User: The target is the ATP synthase epsilon chain from Alphaproteobacteria.

Target sequence: MINLKVVSPQKVIFEKEVEMAVLPGAEGDFAAMENHSPFISSLRPGQMAIMANNQLQESFFVSGGLVMLKDKTCEVLVDQIESLGDVNSSNYQQTKTYQELEGNESAQGTFEQVINSPSYK

Starting minibinder: MTFLELAQRIAQILGKDGRAVLMNMVFFMKFPSEEELYEKFRESTKKALSKLSEEDREEVKRLSRELAEKIMEEFGIELSGKHRERLESVIEGN

Modelled complex:
């Protein structure tokens, strides 16, 4: 188990113990888990996936940010984050996160891809 | 202050410029011999600092120095000579 703490510049989004989180690192997707070596990276737009027993537990879109993984703690600063539990191909454009990405066609396109063809499901 | 507290506070002050500055700092520190990464770090930081009041500019510089030390200490990144001088220069606004 690792402690995953996710914040925005303004607030703590959540903090909880997870078995594994997959994050969209700028150098490639990586898995944050107990035995991972120390790691720091920026995040590209993409899916953050909380996994247990190789099964998706929760899915988020993140628009970017910064991650530090050390000592069973994964600290993530995000720009925008959207929980995808109730988000689908019919309603994703109505989310605040998608609308705040107006003018950033690459990130909006990635949001759509995460909804329609997620890498982790 | 922890890594996350420092990064979060810097992002609060820099607003929408915060992600670019923090991302470019991390990339430069990981690959300090890459001239393109140095220039991106320098340009984004100078732009961001130019928008701030004197008080906020000095606070970001202080937090950025502490964050850089935290990154080096916790991730075993050693910057020396030219690379450390570049880091310090960029943090100061060039």

All structures and binding changes discussed here are computed predictions, not experimental observations.

Is F to E at position 27 of the binder likely to harm binding?

Expert: No, it is predicted to help. In helix 2, the binder's F27 rests against the target's A26, whereas E27 lies against the target's S42 and hydrogen bonds to its side chain and backbone. A carboxylate probably suits this spot because it can accept hydrogen bonds that a phenyl ring cannot. This variant becomes the running best.

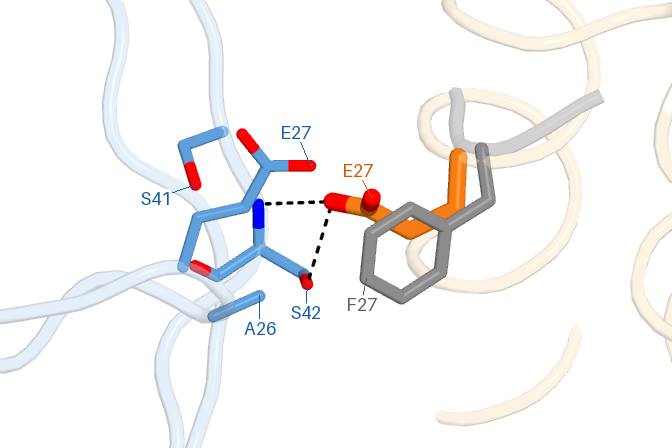
F to E at position 27, with the old side chain in gray, the new one in orange and target residues A26, E27, S41 and S42 in blue. Throughout, dashed lines are the polar contacts of just the one model drawn; a bond that most other predictions lack is treated as absent in the text.

User: Would M to L at position 23, together with K to G at position 30, disrupt binding?

Expert: Yes, predicted binding weakens. L23 still touches the target's S42 and trades G65 for L66. G30 loses the lysine's packing and backbone hydrogen bond with target I40, while the binder's V26 and E27 also lose contacts. Removing the lysine is a plausible cause, and glycine can loosen a helix, but the two substitutions are not separated. Neither is kept.

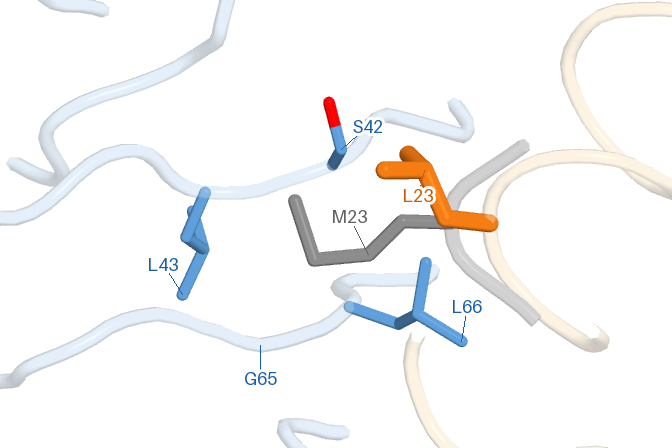
M to L at position 23, near target S42, G65 and L66.

User: If the binder carried L to K at position 37, would it bind more strongly?

Expert: No, binding is expected to stay about the same. Neither side chain makes steady contact with the target from this helix 3 position, which probably explains the indifference. The running best is unchanged.

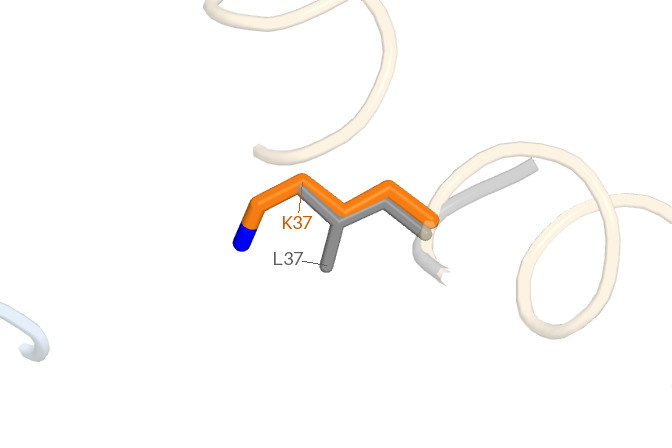
L to K at position 37, with no target residue close enough to show.

User: Assess whether Q to L at position 12 is likely to gain or lose affinity.

Expert: Likely neither; predicted affinity holds. Q12, in helix 1, touches the target's P9 and hydrogen bonds to its backbone. Leucine gives up that bond but touches both P9 and Q10, which may compensate. The binder keeps Q12.

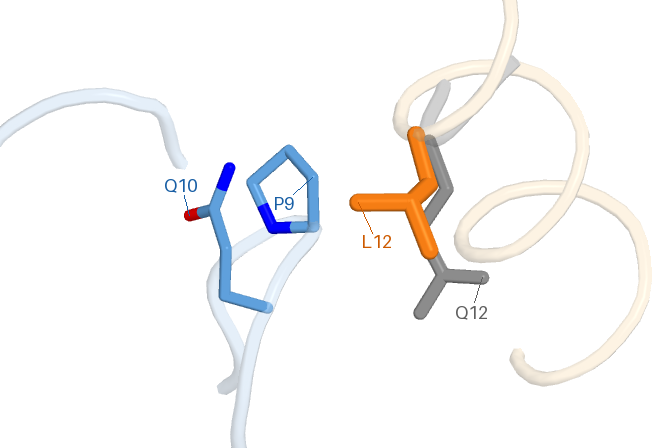
Q to L at position 12, beside target P9 and Q10.

User: Is the variant with E to L at position 27 a stronger binder than the running best?

Expert: No, it is predicted to be weaker. Leucine only grazes the target's A26 and S42, and the glutamate's hydrogen bonds to S42 disappear. Leucine and phenylalanine both fare worse than glutamate, suggesting that this site rewards a hydrogen bond acceptor. The binder's E27 stays.

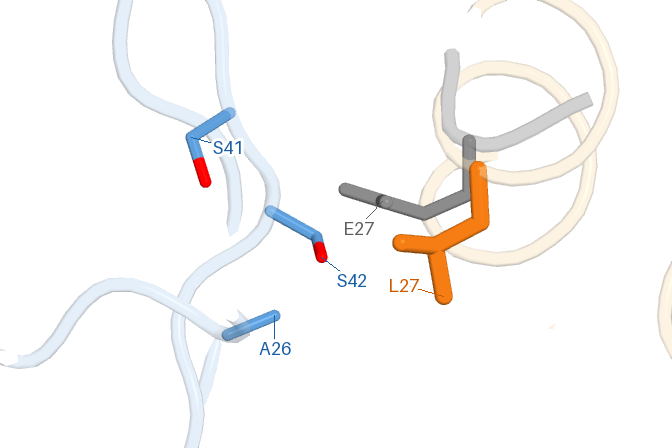
E to L at position 27, with target A26, S41 and S42.

User: What do F to L at position 31 and F to Y at position 75 together do to affinity?

Expert: Nothing meaningful; modelled affinity holds steady. The binder's loop residue F31 touches the target's E27, a contact that leucine loses. In helix 4, Y75 keeps the phenylalanine's contacts with target P38, F39, I40 and M68 and also reaches K70. Either aromatic ring seems to fit this largely hydrophobic patch. The pair is not carried forward.

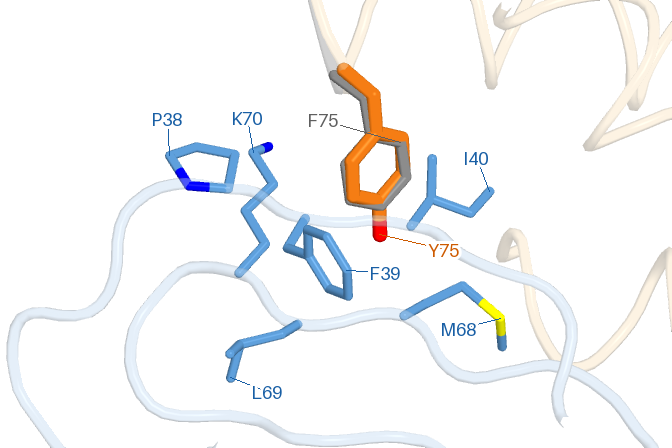
F to Y at position 75, among target P38, F39, I40, M68 and K70.

User: Is L to P at position 4, combined with E to D at position 74, likely to be harmful?

Expert: Yes, the predicted loss of binding is large. The binder's L4 lies across target K5, V7 and E75, while proline touches M68 and E75. D74 keeps contact with target K70 and adds a salt bridge to it. Proline is the likelier culprit, since it gives up packing and may distort helix 1, though this variant does not isolate it. Both substitutions are dropped.

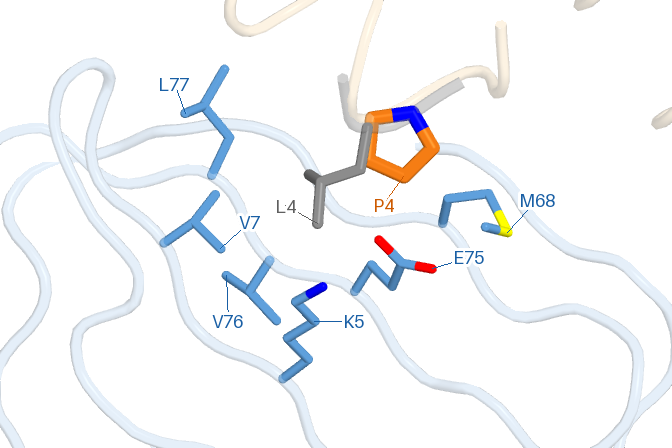
L to P at position 4, with target K5, V7, M68 and E75.

User: Would Q to I at position 8 disrupt binding?

Expert: No, binding looks undisturbed in the prediction. Isoleucine retains the glutamine's contacts with target V7 and P9 but cannot form its hydrogen bond to the S8 backbone. That bond appears dispensable, or nonpolar packing makes up for it. The binder keeps Q8.

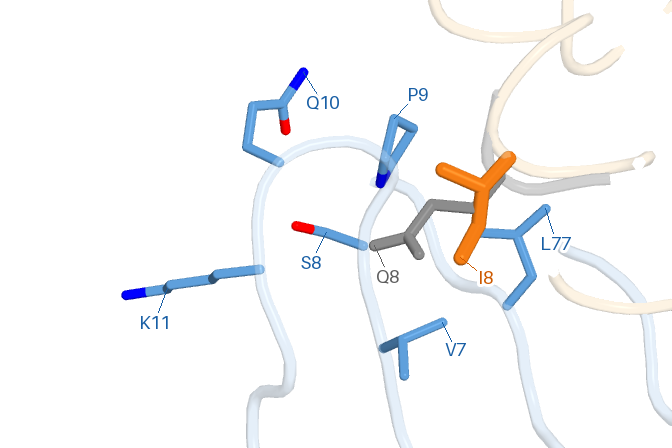
Q to I at position 8, alongside target V7, S8 and P9.

User: If the binder carried L to A at position 22 and F to Y at position 75, would binding get stronger?

Expert: No, it is predicted to stay about the same. L22 sits against the target's L66, which alanine hardly reaches, and Y75 covers the same patch as F75. The binder's M23 picks up contact with L66, perhaps compensating, while its R19, E27 and K30 lose some contact. The running best stands.

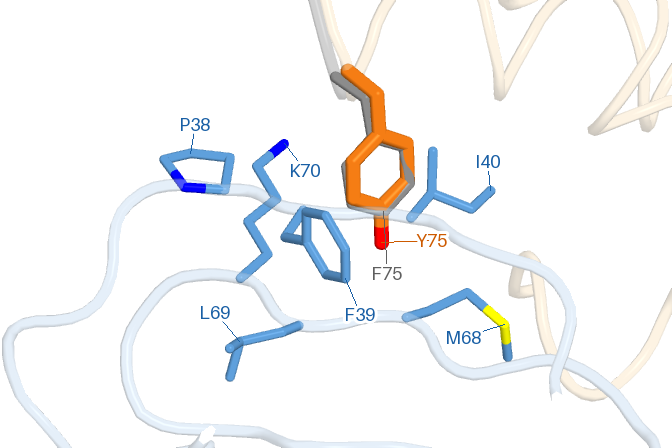
F to Y at position 75, facing target P38, F39, I40 and M68.

User: Assess whether the variant with F to D at both positions 3 and 31 is likely to gain or lose affinity.

Expert: It is predicted to gain affinity. The binder's F3 touches target I40 and M68, whereas D3 touches only M68, and D31 loses the contact with target E27. These losses do not explain the gain. Aspartate may suit partly exposed sites, and it often stabilizes the start of a helix, where position 3 lies, but neither substitution can be credited alone. Both enter the running best.

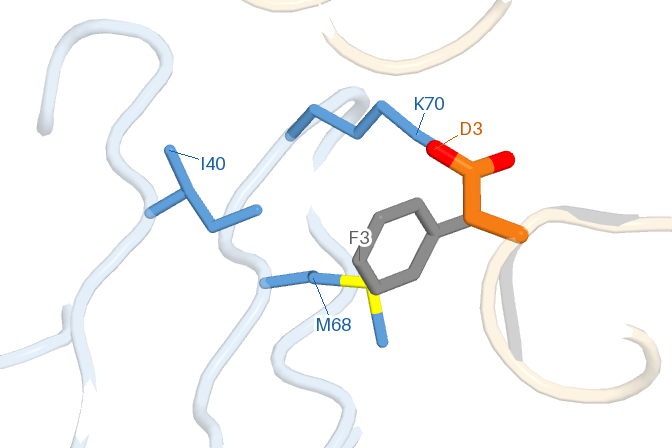
F to D at position 3, near target I40, M68 and K70.

User: Does F to Y at position 75, on its own, give a stronger binder than the running best?

Expert: No, the two are predicted to be equivalent. Both rings contact target P38, F39, I40, M68 and K70, so the hydroxyl seems to add little. The binder keeps F75.

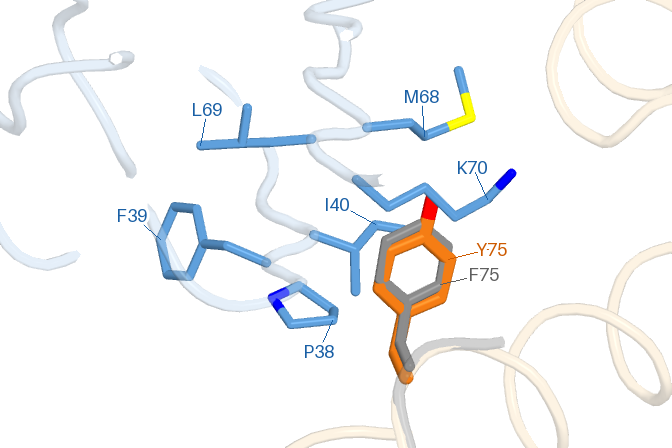
F to Y at position 75, against target P38, F39, I40, M68 and K70.

User: What does Q to R at position 8 do to affinity?

Expert: Nothing meaningful, according to the prediction. Arginine keeps the contact with target V7, shifts its other packing from P9 to K11, and extends backbone hydrogen bonding from S8 to P9 and Q10 as well. The cost of ordering and desolvating a long, charged side chain may cancel the extra bonds. Q8 remains in the binder.

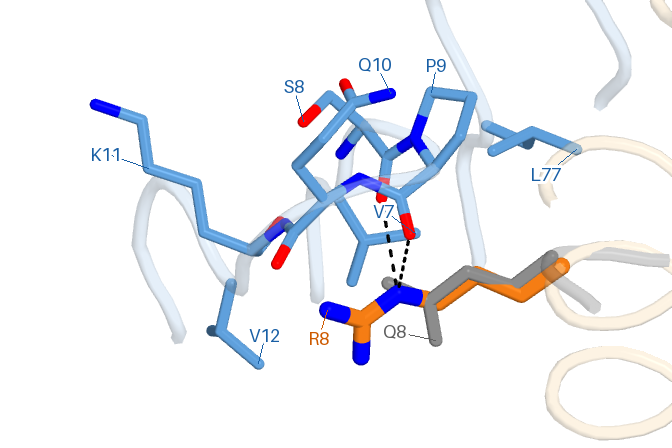
Q to R at position 8, with target V7, S8, P9, Q10 and K11.

User: Is R to M at position 19 likely to harm binding?

Expert: No, it is predicted to be beneficial. R19, in helix 2, touches target G64 and forms a salt bridge with D79. Methionine gives up the bridge and nestles among target P9, G65, L77, V78 and D79, while the binder's L22 eases away from target L66. A flexible nonpolar chain probably suits these mostly nonpolar surroundings better than a charge does. M19 joins the running best.

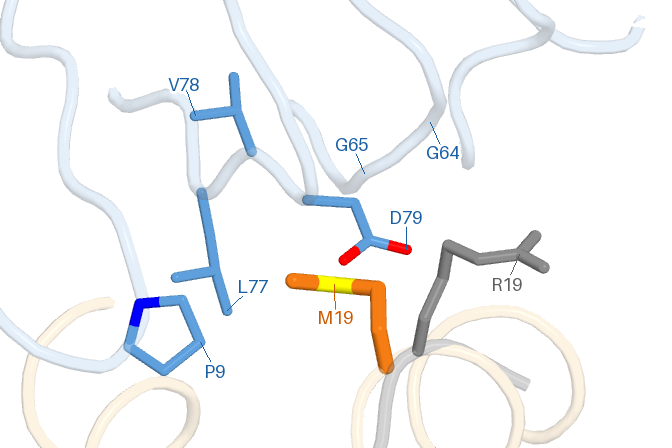
R to M at position 19, among target P9, G64, G65, L77, V78 and D79.

User: Would E to Q at position 74 disrupt binding?

Expert: No, modelled binding looks undisturbed. Glutamine still touches the target's K70 but loses the glutamate's salt bridge, suggesting that this charge pair contributes little. The binder keeps E74.

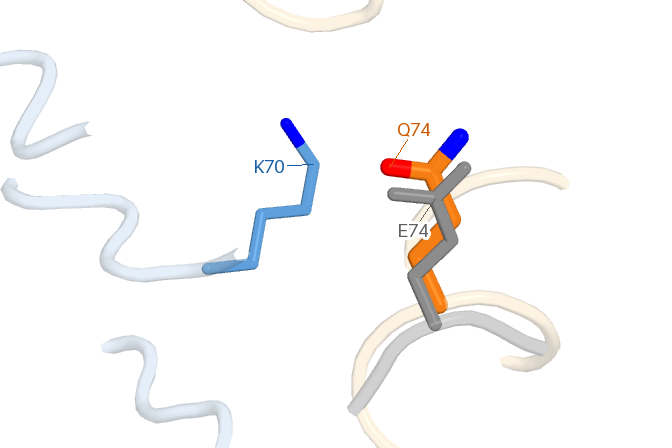
E to Q at position 74, beside target K70.

User: If the binder carried M to T at position 23 and H to E at position 83, would it bind more strongly?

Expert: No, expected binding is about the same. T23 keeps contact with target S42 and G65 but not L66. The binder's M19 also loses target P9, and its E27 loses the bond to the S42 backbone. Position 83, in helix 5, has no lasting target contact either way. The contacts do not show why these losses are tolerated. Neither substitution is kept.

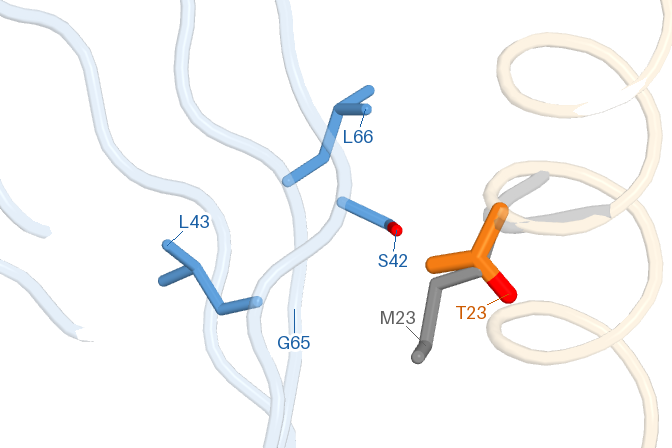
M to T at position 23, near target S42, G65 and L66.

User: Assess whether L to Y at position 22 is likely to gain or lose affinity.

Expert: It is predicted to lose affinity. L22 only brushes the target's L66 and L77, while tyrosine presses against L66, so lost contact is not the explanation. Since alanine is tolerated in an earlier pairing, the bulky ring may crowd the interface or bury its hydroxyl unfavorably. L22 stays.

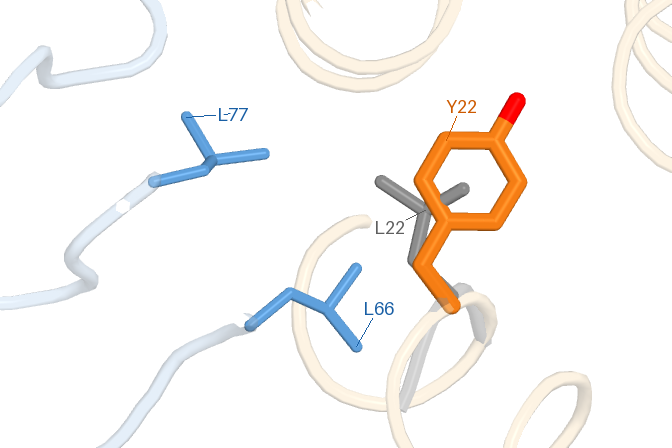
L to Y at position 22, with target L66 and L77.

User: Is the variant with E to D at position 27 and I to L at position 71 stronger than the running best?

Expert: No, its predicted binding is equivalent. The shorter D27 still hydrogen bonds to the side chain of target S42, though it loses the backbone bond and packing there. L71 touches target I40 as isoleucine does. Elsewhere, binder M23 gains target G64 and binder Q8 loses target P9. Both substitutions seem to preserve the chemistry that matters, and neither is adopted.

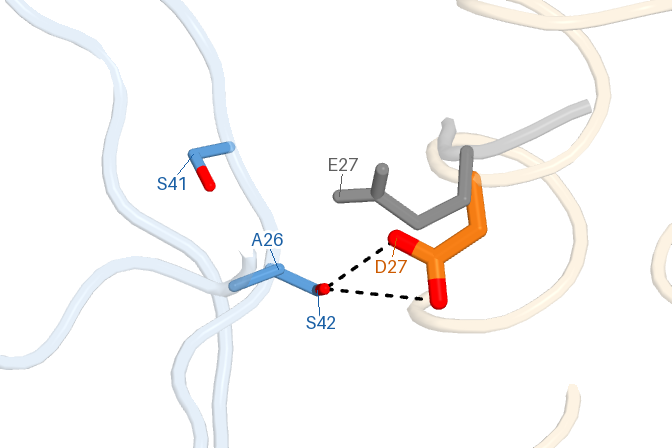
E to D at position 27, near target A26, S41 and S42.

User: What does L to V at position 4 do to affinity?

Expert: Computed affinity holds steady. Valine keeps contact with target M68 and E75 but loses K5, V7 and L77. Proline touches the same residues as valine, so that variant's large drop more likely reflects backbone distortion, or the accompanying D74, than lost packing. The binder keeps L4.

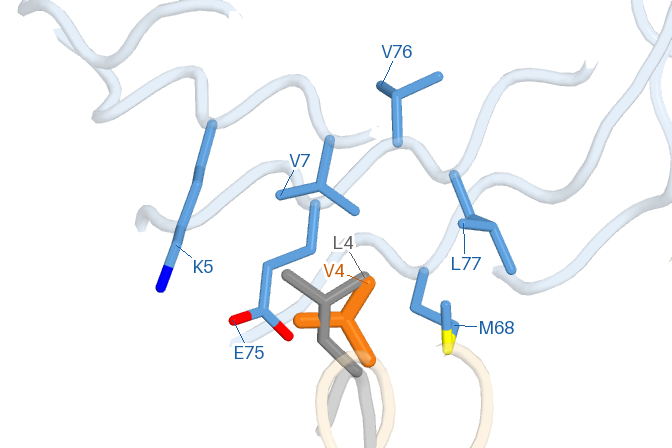
L to V at position 4, with target K5, V7, M68, E75 and L77.

User: Is D to P at position 3 likely to harm binding?

Expert: No, it is predicted to be neutral. D3 rests on the target's M68, which proline only skims, so that contact seems minor. Proline may be easier to accommodate this close to the start of helix 1. D3 stays.

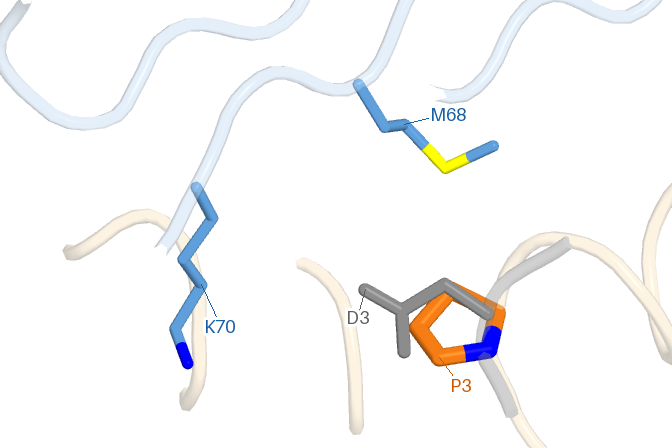
D to P at position 3, near target M68 and K70.

User: Which design is best overall, and what does this target want from a binder?

Expert: The best carries F to D at positions 3 and 31, R to M at position 19 and F to E at position 27. It is predicted to bind far better than the starting design, with a confidently modelled interface.

Its sequence: MTDLELAQRIAQILGKDGMAVLMNMVEFMKDPSEEELYEKFRESTKKALSKLSEEDREEVKRLSRELAEKIMEEFGIELSGKHRERLESVIEGN

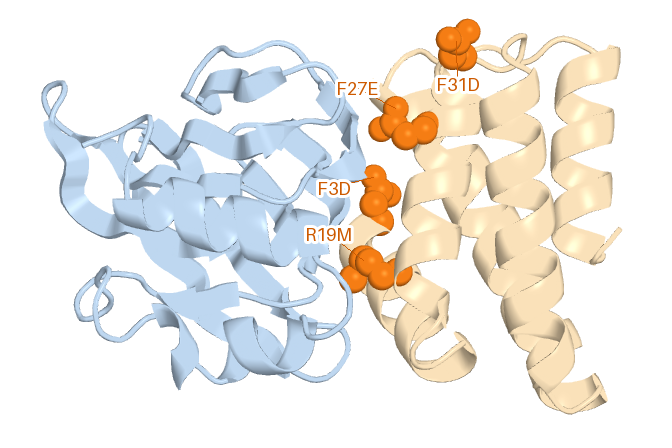
The whole final complex, with the target in pale blue, the binder in pale orange and the side chains that differ from the start as orange spheres.

The predictions favor an acidic hydrogen bond acceptor at binder position 27, facing target S42, and a flexible nonpolar chain at 19, against target P9, L77 and V78. They also favor aspartates over phenylalanines at 3 and 31, taken as a pair.

Around these, the binder's M23, V26, I71 and F75 cover the surface around target I40, L66 and M68, with either phenylalanine or tyrosine serving at 75. Binder K30 bonds to the I40 backbone and is probably worth keeping. Binder L4, Q8, A11 and Q12 line the target's stretch from K5 to P9, with some freedom at 4, 8 and 12.

The predictions argue against hydrophobic residues at 27 and tyrosine at 22. Less certainly, because each comes paired with another substitution, they also disfavor proline at 4 and glycine at 30.